# Side-chain substitutions in a minibinder for a bacterial PIN domain

A lone tryptophan, the bulkiest of side chains, stands out in this site on a bacterial PIN domain-containing protein. The surface around it is mostly helical and mixes tyrosines, aliphatic residues and small polar ones with a few charges.

Target sequence: MGIPFLLDTNFFIEAYRVSYPFDVVPSFWIKVKELAEQGKIISIDKVKKELLQNKDELSDWIIDNLPEVFFKDTSSVVPNYAKLTGWVYSKSGQYSQPAISEFLDADEADAWLIAYGMTYGNQIVTHETSNPNSRKRVMLPDAANPFDVTCIKTIDLFRALAVKI

Starting design, a helical minibinder of 89 residues: SFYEKVIEYLIELIERAEKADKKELYNILFRALSLIYLLKKYLTEEEYNKIRYLLEKYAEGASFDYEEVIELINYIKKLAERVREKIKQ

Predicted starting complex, target first:
Amino acid sequence: MGIPFLLDTNFFIEAYRVSYPFDVVPSFWIKVKELAEQGKIISIDKVKKELLQNKDELSDWIIDNLPEVFFKDTSSVVPNYAKLTGWVYSKSGQYSQPAISEFLDADEADAWLIAYGMTYGNQIVTHETSNPNSRKRVMLPDAANPFDVTCIKTIDLFRALAVKI
Amino acid sequence: SFYEKVIEYLIELIERAEKADKKELYNILFRALSLIYLLKKYLTEEEYNKIRYLLEKYAEGASFDYEEVIELINYIKKLAERVREKIKQ
């Protein structure tokens, strides 16, 4: 029994809008539902909030198809979230104040995803790419790395789970 | 239950401050500001603006001397105690 993979918001958004639209690749969504029911993938309450705000076909699919336990409560990760805030403030020589403020916005899921991975050991599935010299934006992989939280892409997730769609 | 967990951890963090050395106190202040900010719906507009201002100053690289850190931690302690009582209502 392995530790489930932790999905970020853009896993769903990019799939829905670009790579796996419902009308063209329904098998992707059947597989996502199966993996969620098997407990192999999860996400968090902050990601659910971001997805449901769009009030679109994807938000309807999320409500209708993913088990309630898929979106985990983040109250238990608050101690690690606090550690992450200390880290990002230590980077004020690199990151602009708007970048730090955006990363620490309580409605932004990235910091909460990293804190969850710090707490429970999950690898994060994200399309974000490392940019360690960035000033304008704190990239999820760059913030995860100091805490040994691994980030992978959707294709790596499918290979790790031997998924064919 | 989220806000209850946040306030519980914040109070534990502030209690650690009573035994903390100077370096640890600076770390505690950063964490406490971030946590009390999550509780902003329980703060007055004046309190919220002060917390936001302090977070912005940290993001700009400001430092606070030791006496200021102690004063700010005590300020946050007062806010946390009031917020905890308000959450219980």

All structures and effects here were computed, by predicting each complex and assessing its interface, and none was measured. Each variant was built on the best design so far, called the reference, and compared with it. The first reference was the starting design, which could not be placed reliably on the target.

## Ala59→His

Ala59→His, in the binder's third helix, was expected to hurt. A methyl group gave way to a larger, polar ring, but neither design had a trustworthy binding mode, so no contact could account for the difference. Alanine stayed.

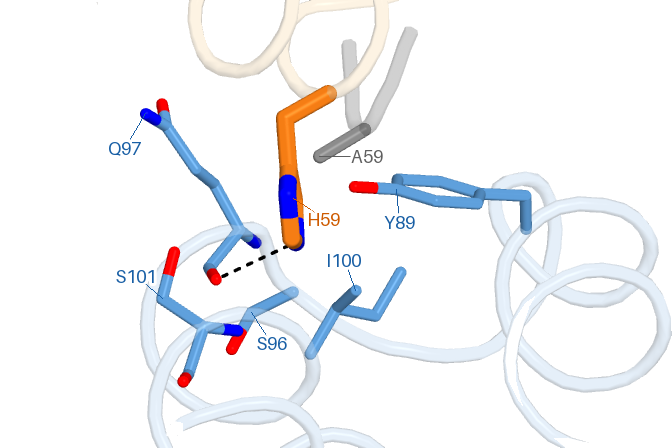
Ala59→His near target Tyr89, Gln97 and Ser101, with the old side chain in gray, the new one in orange and target residues in blue. Here and below, any dashes link polar atoms that lie close in one sampled model; the description keeps to bonds found in a majority of the models.

## Lys5→Asn

Lys5→Asn, in the first helix, gave a predicted loss. The binder's placement remained uncertain. Asparagine lacks lysine's charge and suits a helix less well, though the models could not show whether either mattered. The substitution was dropped.

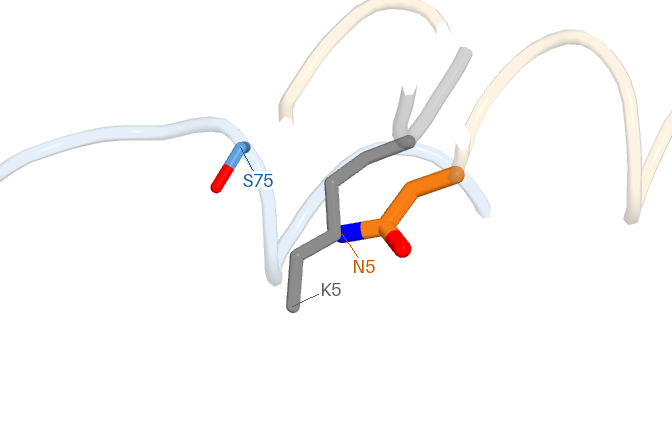
Lys5→Asn with target Ser75.

## Tyr37→Arg

Tyr37→Arg, in the second helix, brought a predicted gain and became the reference. The binder now took up a credible position, with Arg37 brushing target Tyr89, Ser101 and Leu104. These contacts were light, but arginine's long, flexible chain and hydrogen-bonding tip plausibly suited this partly polar patch better than a rigid ring.

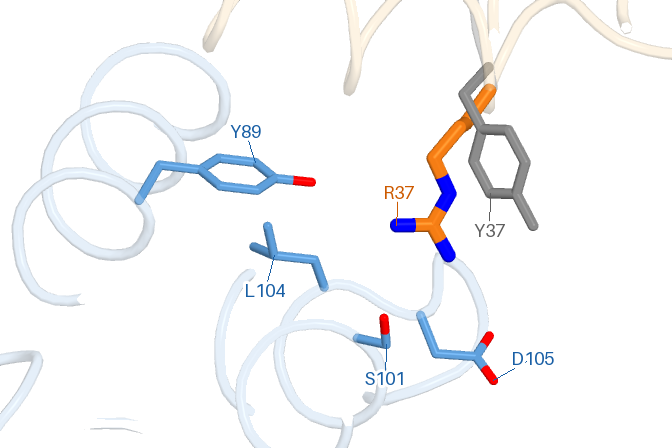
Tyr37→Arg among target Tyr89, Ser101, Leu104 and Asp105.

## Arg37→Leu

Arg37→Leu was expected to hurt, and arginine was retained. The light contacts with target Tyr89, Ser101 and Leu104 gave way to an uncertain placement of the whole binder. Leucine is shorter and has no polar tip, which suggested that hydrophobic bulk alone was insufficient here.

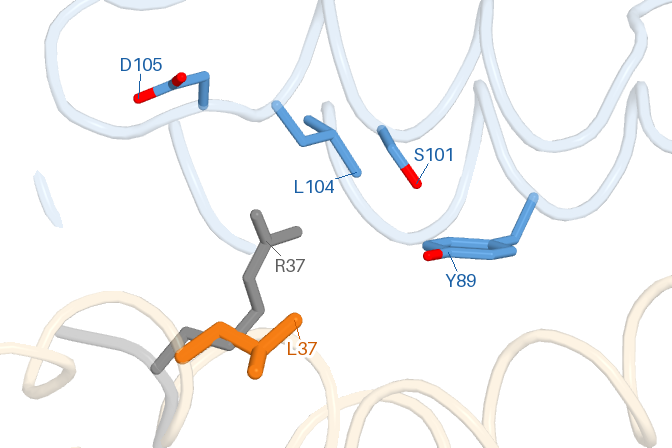
Arg37→Leu beside target Tyr89, Ser101, Leu104 and Asp105.

## Ile14→Leu, Ser34→Ala and Ala59→Gly

Together, Ile14→Leu, Ser34→Ala and Ala59→Gly produced a predicted gain, and all were carried forward. Position 14, in the first helix, had no consistent contact with the target before or after. In the second helix, Ala34 still rested against target Thr85 but lacked the serine's hydrogen bond to it. The backbone of Gly59 formed a hydrogen bond with target Ser92, where alanine had made no lasting contact.

Elsewhere, binder Lys5 gained a hydrogen bond to target Ser75, while Arg37 gained one to Tyr81 and settled against Leu104. Binder Phe2 and Tyr9 lost their packing with target Val78 and Ala82, respectively. Smaller side chains at 34 and 59 may have eased the fit, but no single substitution could be credited.

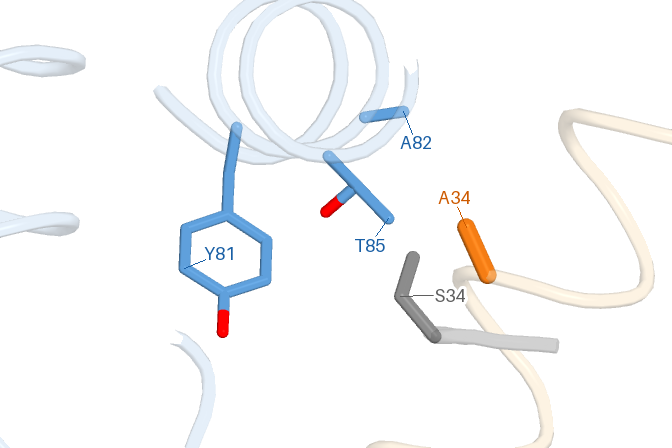
Ser34→Ala facing target Tyr81, Ala82 and Thr85.

## Tyr9→His

A large predicted gain followed Tyr9→His, which entered the reference. In the first helix, tyrosine had lain against target Pro79, whereas histidine contacted both Val78 and Pro79. Binder Phe2 also recovered its contact with Val78.

The smaller ring probably let this helix fit the nonpolar patch more closely. The gain came despite the loss of the hydrogen bonds from binder Lys5 and Gly59, and of binder Leu55's packing against target Tyr89.

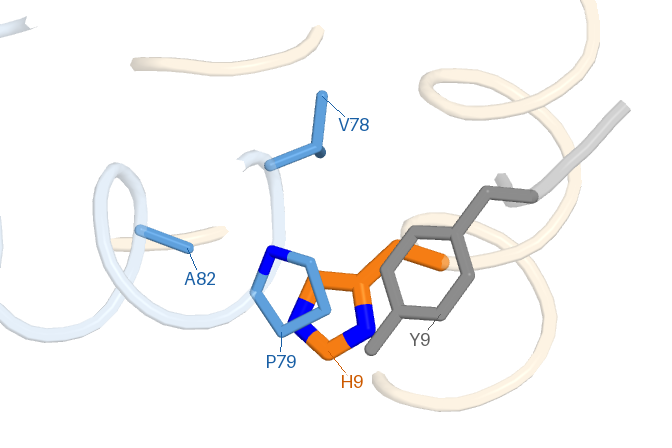
Tyr9→His next to target Val78, Pro79 and Ala82.

## Phe2→Tyr, Phe30→His and Arg31→Leu

The combination of Phe2→Tyr, Phe30→His and Arg31→Leu was expected to hurt badly and was discarded. In the reference, binder Phe2 had nestled against target Val78 and Trp112, with a backbone hydrogen bond to Ser75. On the second helix, Phe30 had met target Tyr89, and Arg31 had lain along Ala82 and Lys83. With all three altered, the binder no longer docked convincingly, and their separate effects could not be resolved.

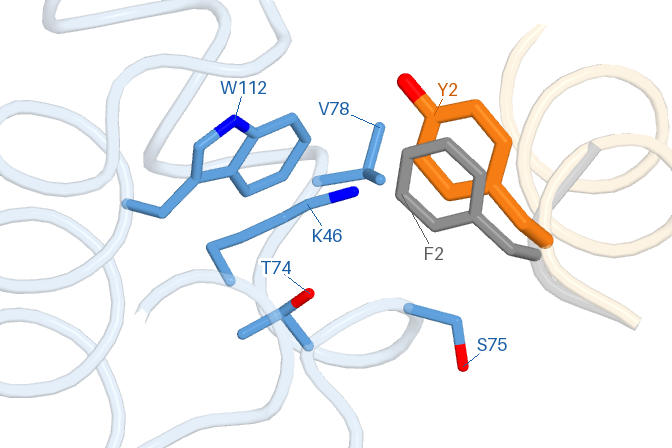
Phe2→Tyr near target Thr74, Ser75, Val78 and Trp112.

## Leu33→Trp

Leu33→Trp, in the second helix, resulted in a predicted loss and was not kept. Leucine had only grazed target Tyr89, while tryptophan both pressed against it and formed a hydrogen bond with it. These added contacts did not explain the outcome, although the bulky indole may have been awkward to accommodate.

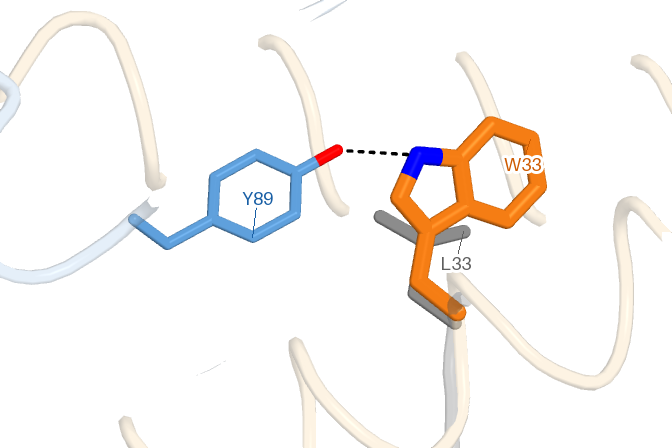
Leu33→Trp with target Tyr89.

## Phe30→Asn

Phe30→Asn left the prediction essentially unchanged, so the reference kept phenylalanine. The small, polar asparagine contacted target Tyr89 just as the ring had. An aromatic side chain therefore seemed dispensable at this position.

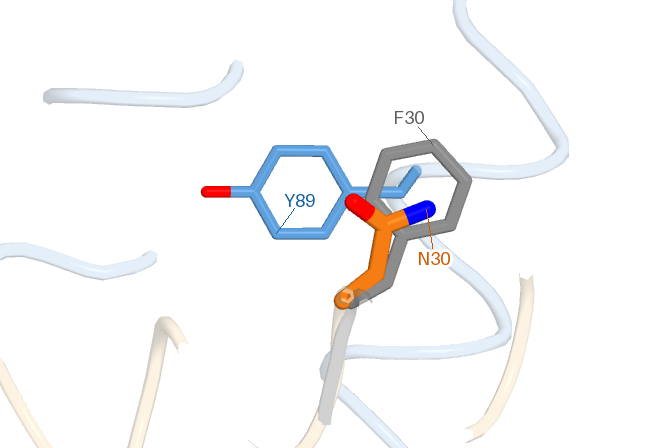
Phe30→Asn alongside target Tyr89.

## Phe30→Gly, Arg31→Glu and Arg37→Tyr

Phe30→Gly, Arg31→Glu and Arg37→Tyr together caused a large predicted loss, and none was adopted. Glycine gave up the contact with target Tyr89. Glu31 still lay along target Ala82 and Lys83, but a charge complementary to the lysine did not rescue the variant. Tyr37 merely skimmed target Leu104, whereas arginine had been hydrogen-bonded to Tyr89. The lost contacts, or glycine's tendency to weaken a helix, could each have contributed.

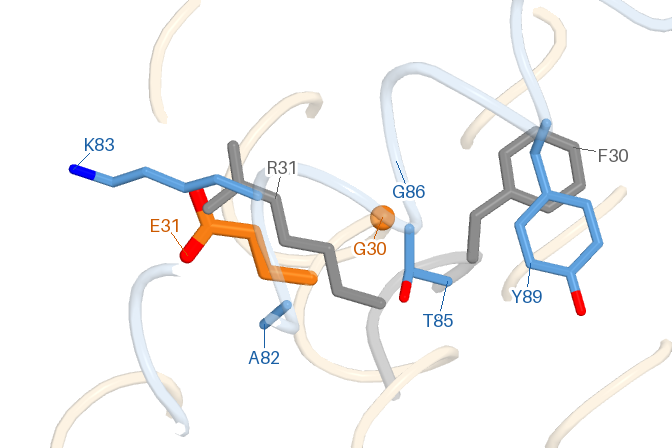
Arg31→Glu and Phe30→Gly opposite target Ala82, Lys83, Thr85, Gly86 and Tyr89.

## Leu35→Ile

Leu35→Ile, in the second helix, was expected to help and was carried forward. Leucine had only just reached target Val78 and Ala82, while isoleucine sat firmly against both. Branching closer to the backbone may have matched these small nonpolar residues better.

The binder also shifted. Its His9 gained a hydrogen bond to the backbone of target Ser75, Phe2 met Thr74, and Phe30 met Gly86, while binder Phe2 and Val6 lost contact with Val78. Some of the benefit may have come from this repositioning.

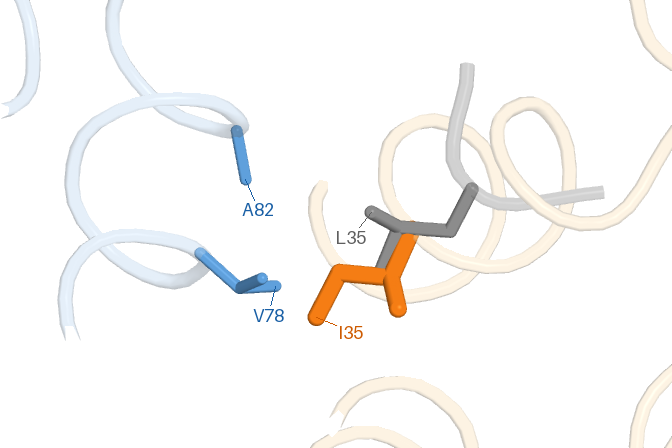
Leu35→Ile facing target Val78 and Ala82.

## Arg37→Tyr

On its own, Arg37→Tyr led to a large predicted loss, so arginine remained. Both side chains lay against target Leu104, but only arginine formed a hydrogen bond with its backbone. Binder Phe2 also lost contact with target Thr74. As with the earlier leucine, the result suggested that this position needed arginine's reach and hydrogen-bond donors, and perhaps its charge, beyond simple packing.

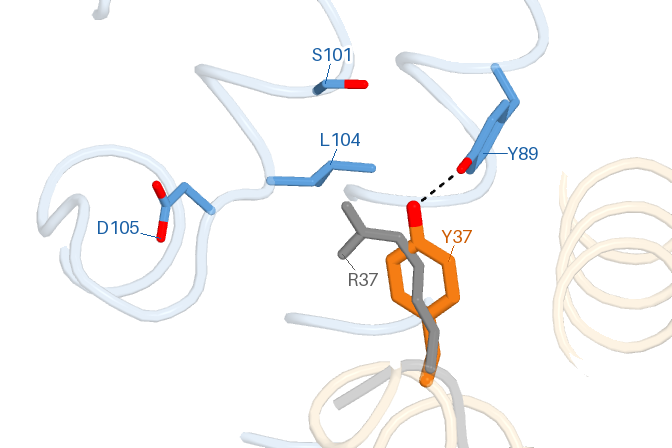
Arg37→Tyr amid target Tyr89, Ser101, Leu104 and Asp105.

## Arg52→Phe

A predicted loss accompanied Arg52→Phe, in the third helix, and it was set aside. Arginine had made glancing contacts with target Tyr89 and Ser101. Phenylalanine added an equally faint one with Gln97, so the contacts offered little explanation. A hydrophobic ring may have been poorly suited to this polar rim.

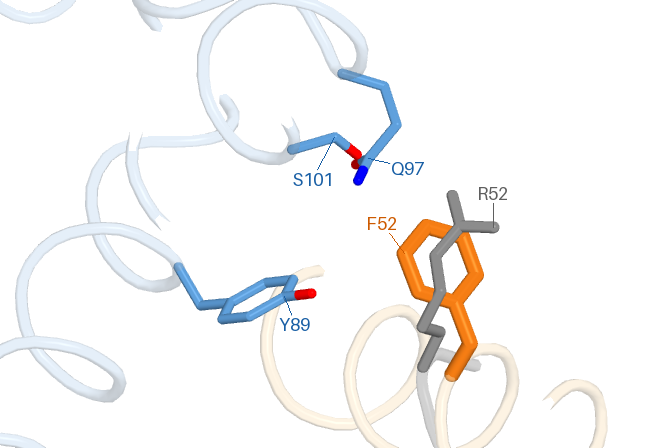
Arg52→Phe near target Tyr89, Gln97 and Ser101.

## Arg31→Ser

Arg31→Ser was expected to hurt substantially and was not retained. Arginine had lain against target Lys83 despite their like charges. Serine removed that possible repulsion, yet the binder could no longer be positioned with confidence. Arginine's long chain may have supplied packing or helix stability that outweighed the charge penalty. Leucine and glutamate had appeared here only in unfavorable combinations, so the property that mattered remained unsettled.

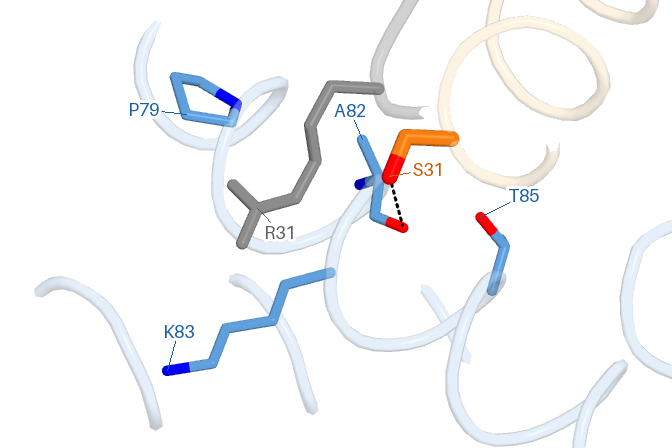
Arg31→Ser with target Pro79, Ala82, Lys83 and Thr85.

## Ile7→Leu, Glu56→Leu and Ile76→Ala

Ile7→Leu, Glu56→Leu and Ile76→Ala jointly yielded a predicted gain and formed the new reference. Positions 7 and 76, in the binder's first and fourth helices, had no persistent contact with the target in either design. In the third helix, Glu56 had rested against target Tyr89 and Gln97, while leucine touched these and Ser92 only lightly.

Binder Arg37 regained its hydrogen bond to target Tyr89, and binder Tyr58 replaced Phe30 against target Gly86. A subtle adjustment of the helical bundle could have been responsible, but the substitutions were never tested separately.

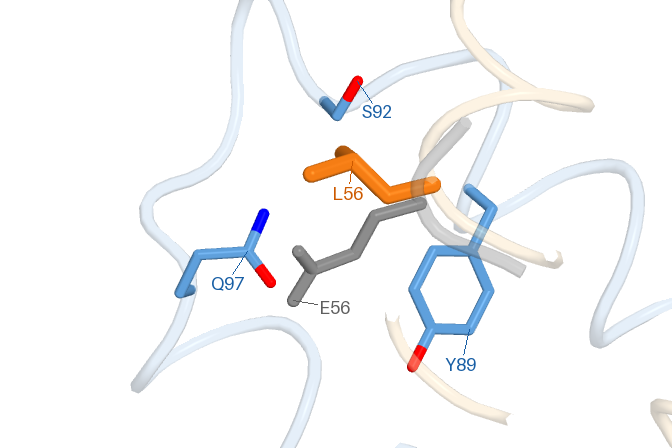
Glu56→Leu beside target Tyr89, Ser92 and Gln97.

## Phe30→Arg

Phe30→Arg came out as a predicted loss, and phenylalanine stayed. The ring had no stable target contact in this reference, while arginine brushed target Gly86, Tyr89 and Ser90 and the binder moved.

Binder Val6 gained contact with target Val78, Arg31 with Ala82, and Arg37 formed a hydrogen bond with Tyr81. However, His9 lost its hydrogen bond to the Ser75 backbone, Phe2 left Thr74, and Ala34 left Ala82. Since asparagine had been tolerated, the likelier problem was a long, charged side chain disturbing the fit, rather than the missing ring.

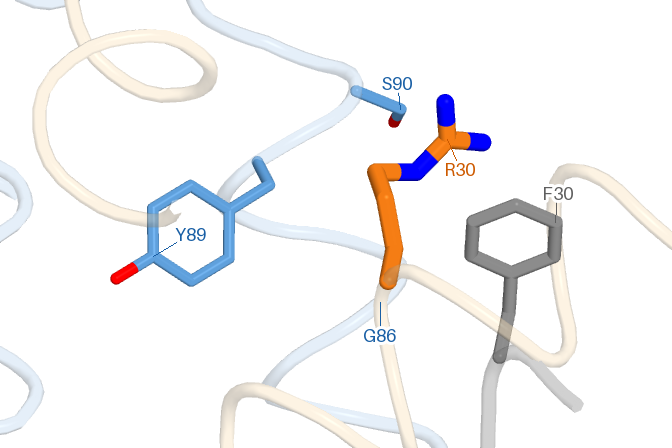
Phe30→Arg near target Gly86, Tyr89 and Ser90.

## The final design

The best design overall was the reference established by Ile7→Leu, Glu56→Leu and Ile76→Ala. It also carried Tyr9→His, Ile14→Leu, Ser34→Ala, Leu35→Ile, Tyr37→Arg and Ala59→Gly. It showed a large predicted gain over the start and had a confidently modelled interface.

Final sequence: SFYEKVLEHLIELLERAEKADKKELYNILFRALAIIRLLKKYLTEEEYNKIRYLLLKYGEGASFDYEEVIELINYAKKLAERVREKIKQ

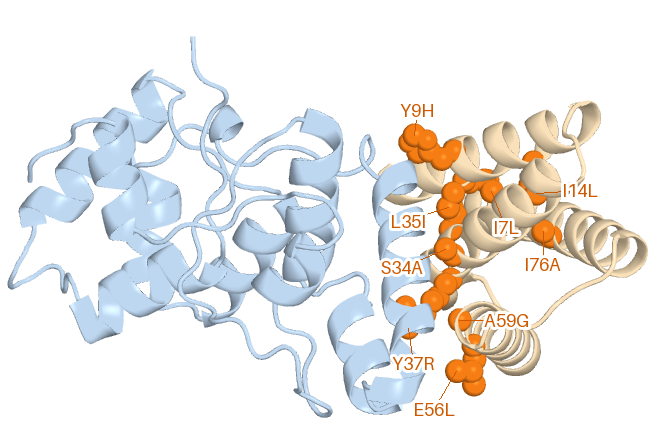
The whole final complex, with the target in pale blue, the binder in pale orange and side chains that differ from the start as orange spheres.

## What the predictions favor at this site

The predictions favored arginine at binder position 37, lying against target Leu104 and hydrogen-bonding to its backbone and to Tyr89. They preferred histidine to tyrosine at 9, covering target Val78 and Pro79 and bonding to the Ser75 backbone. Isoleucine at 35 suited target Val78 and Ala82, and arginine at 31 was worth keeping despite its proximity to target Lys83.

Other contacts supported the final model without being shown individually to help. Binder Phe2 met target Thr74, Ser75 and Trp112, Lys5 met Ser75, and Leu38 met Val78, Tyr81 and Trp112. The small Ala34 fitted against target Ala82 and Thr85, while binder Leu55 and Tyr58 covered Tyr89 and Gly86, respectively.

The models argued against tyrosine or leucine at binder position 37, serine at 31, and arginine at the otherwise adaptable 30. They also disfavored tryptophan at 33 and phenylalanine at 52, where added contact near target Tyr89 brought no benefit. Overall, they favored compact packing around target Val78 and Ala82, with hydrogen bonds to the loop backbone at Ser75 and the helix end at Leu104.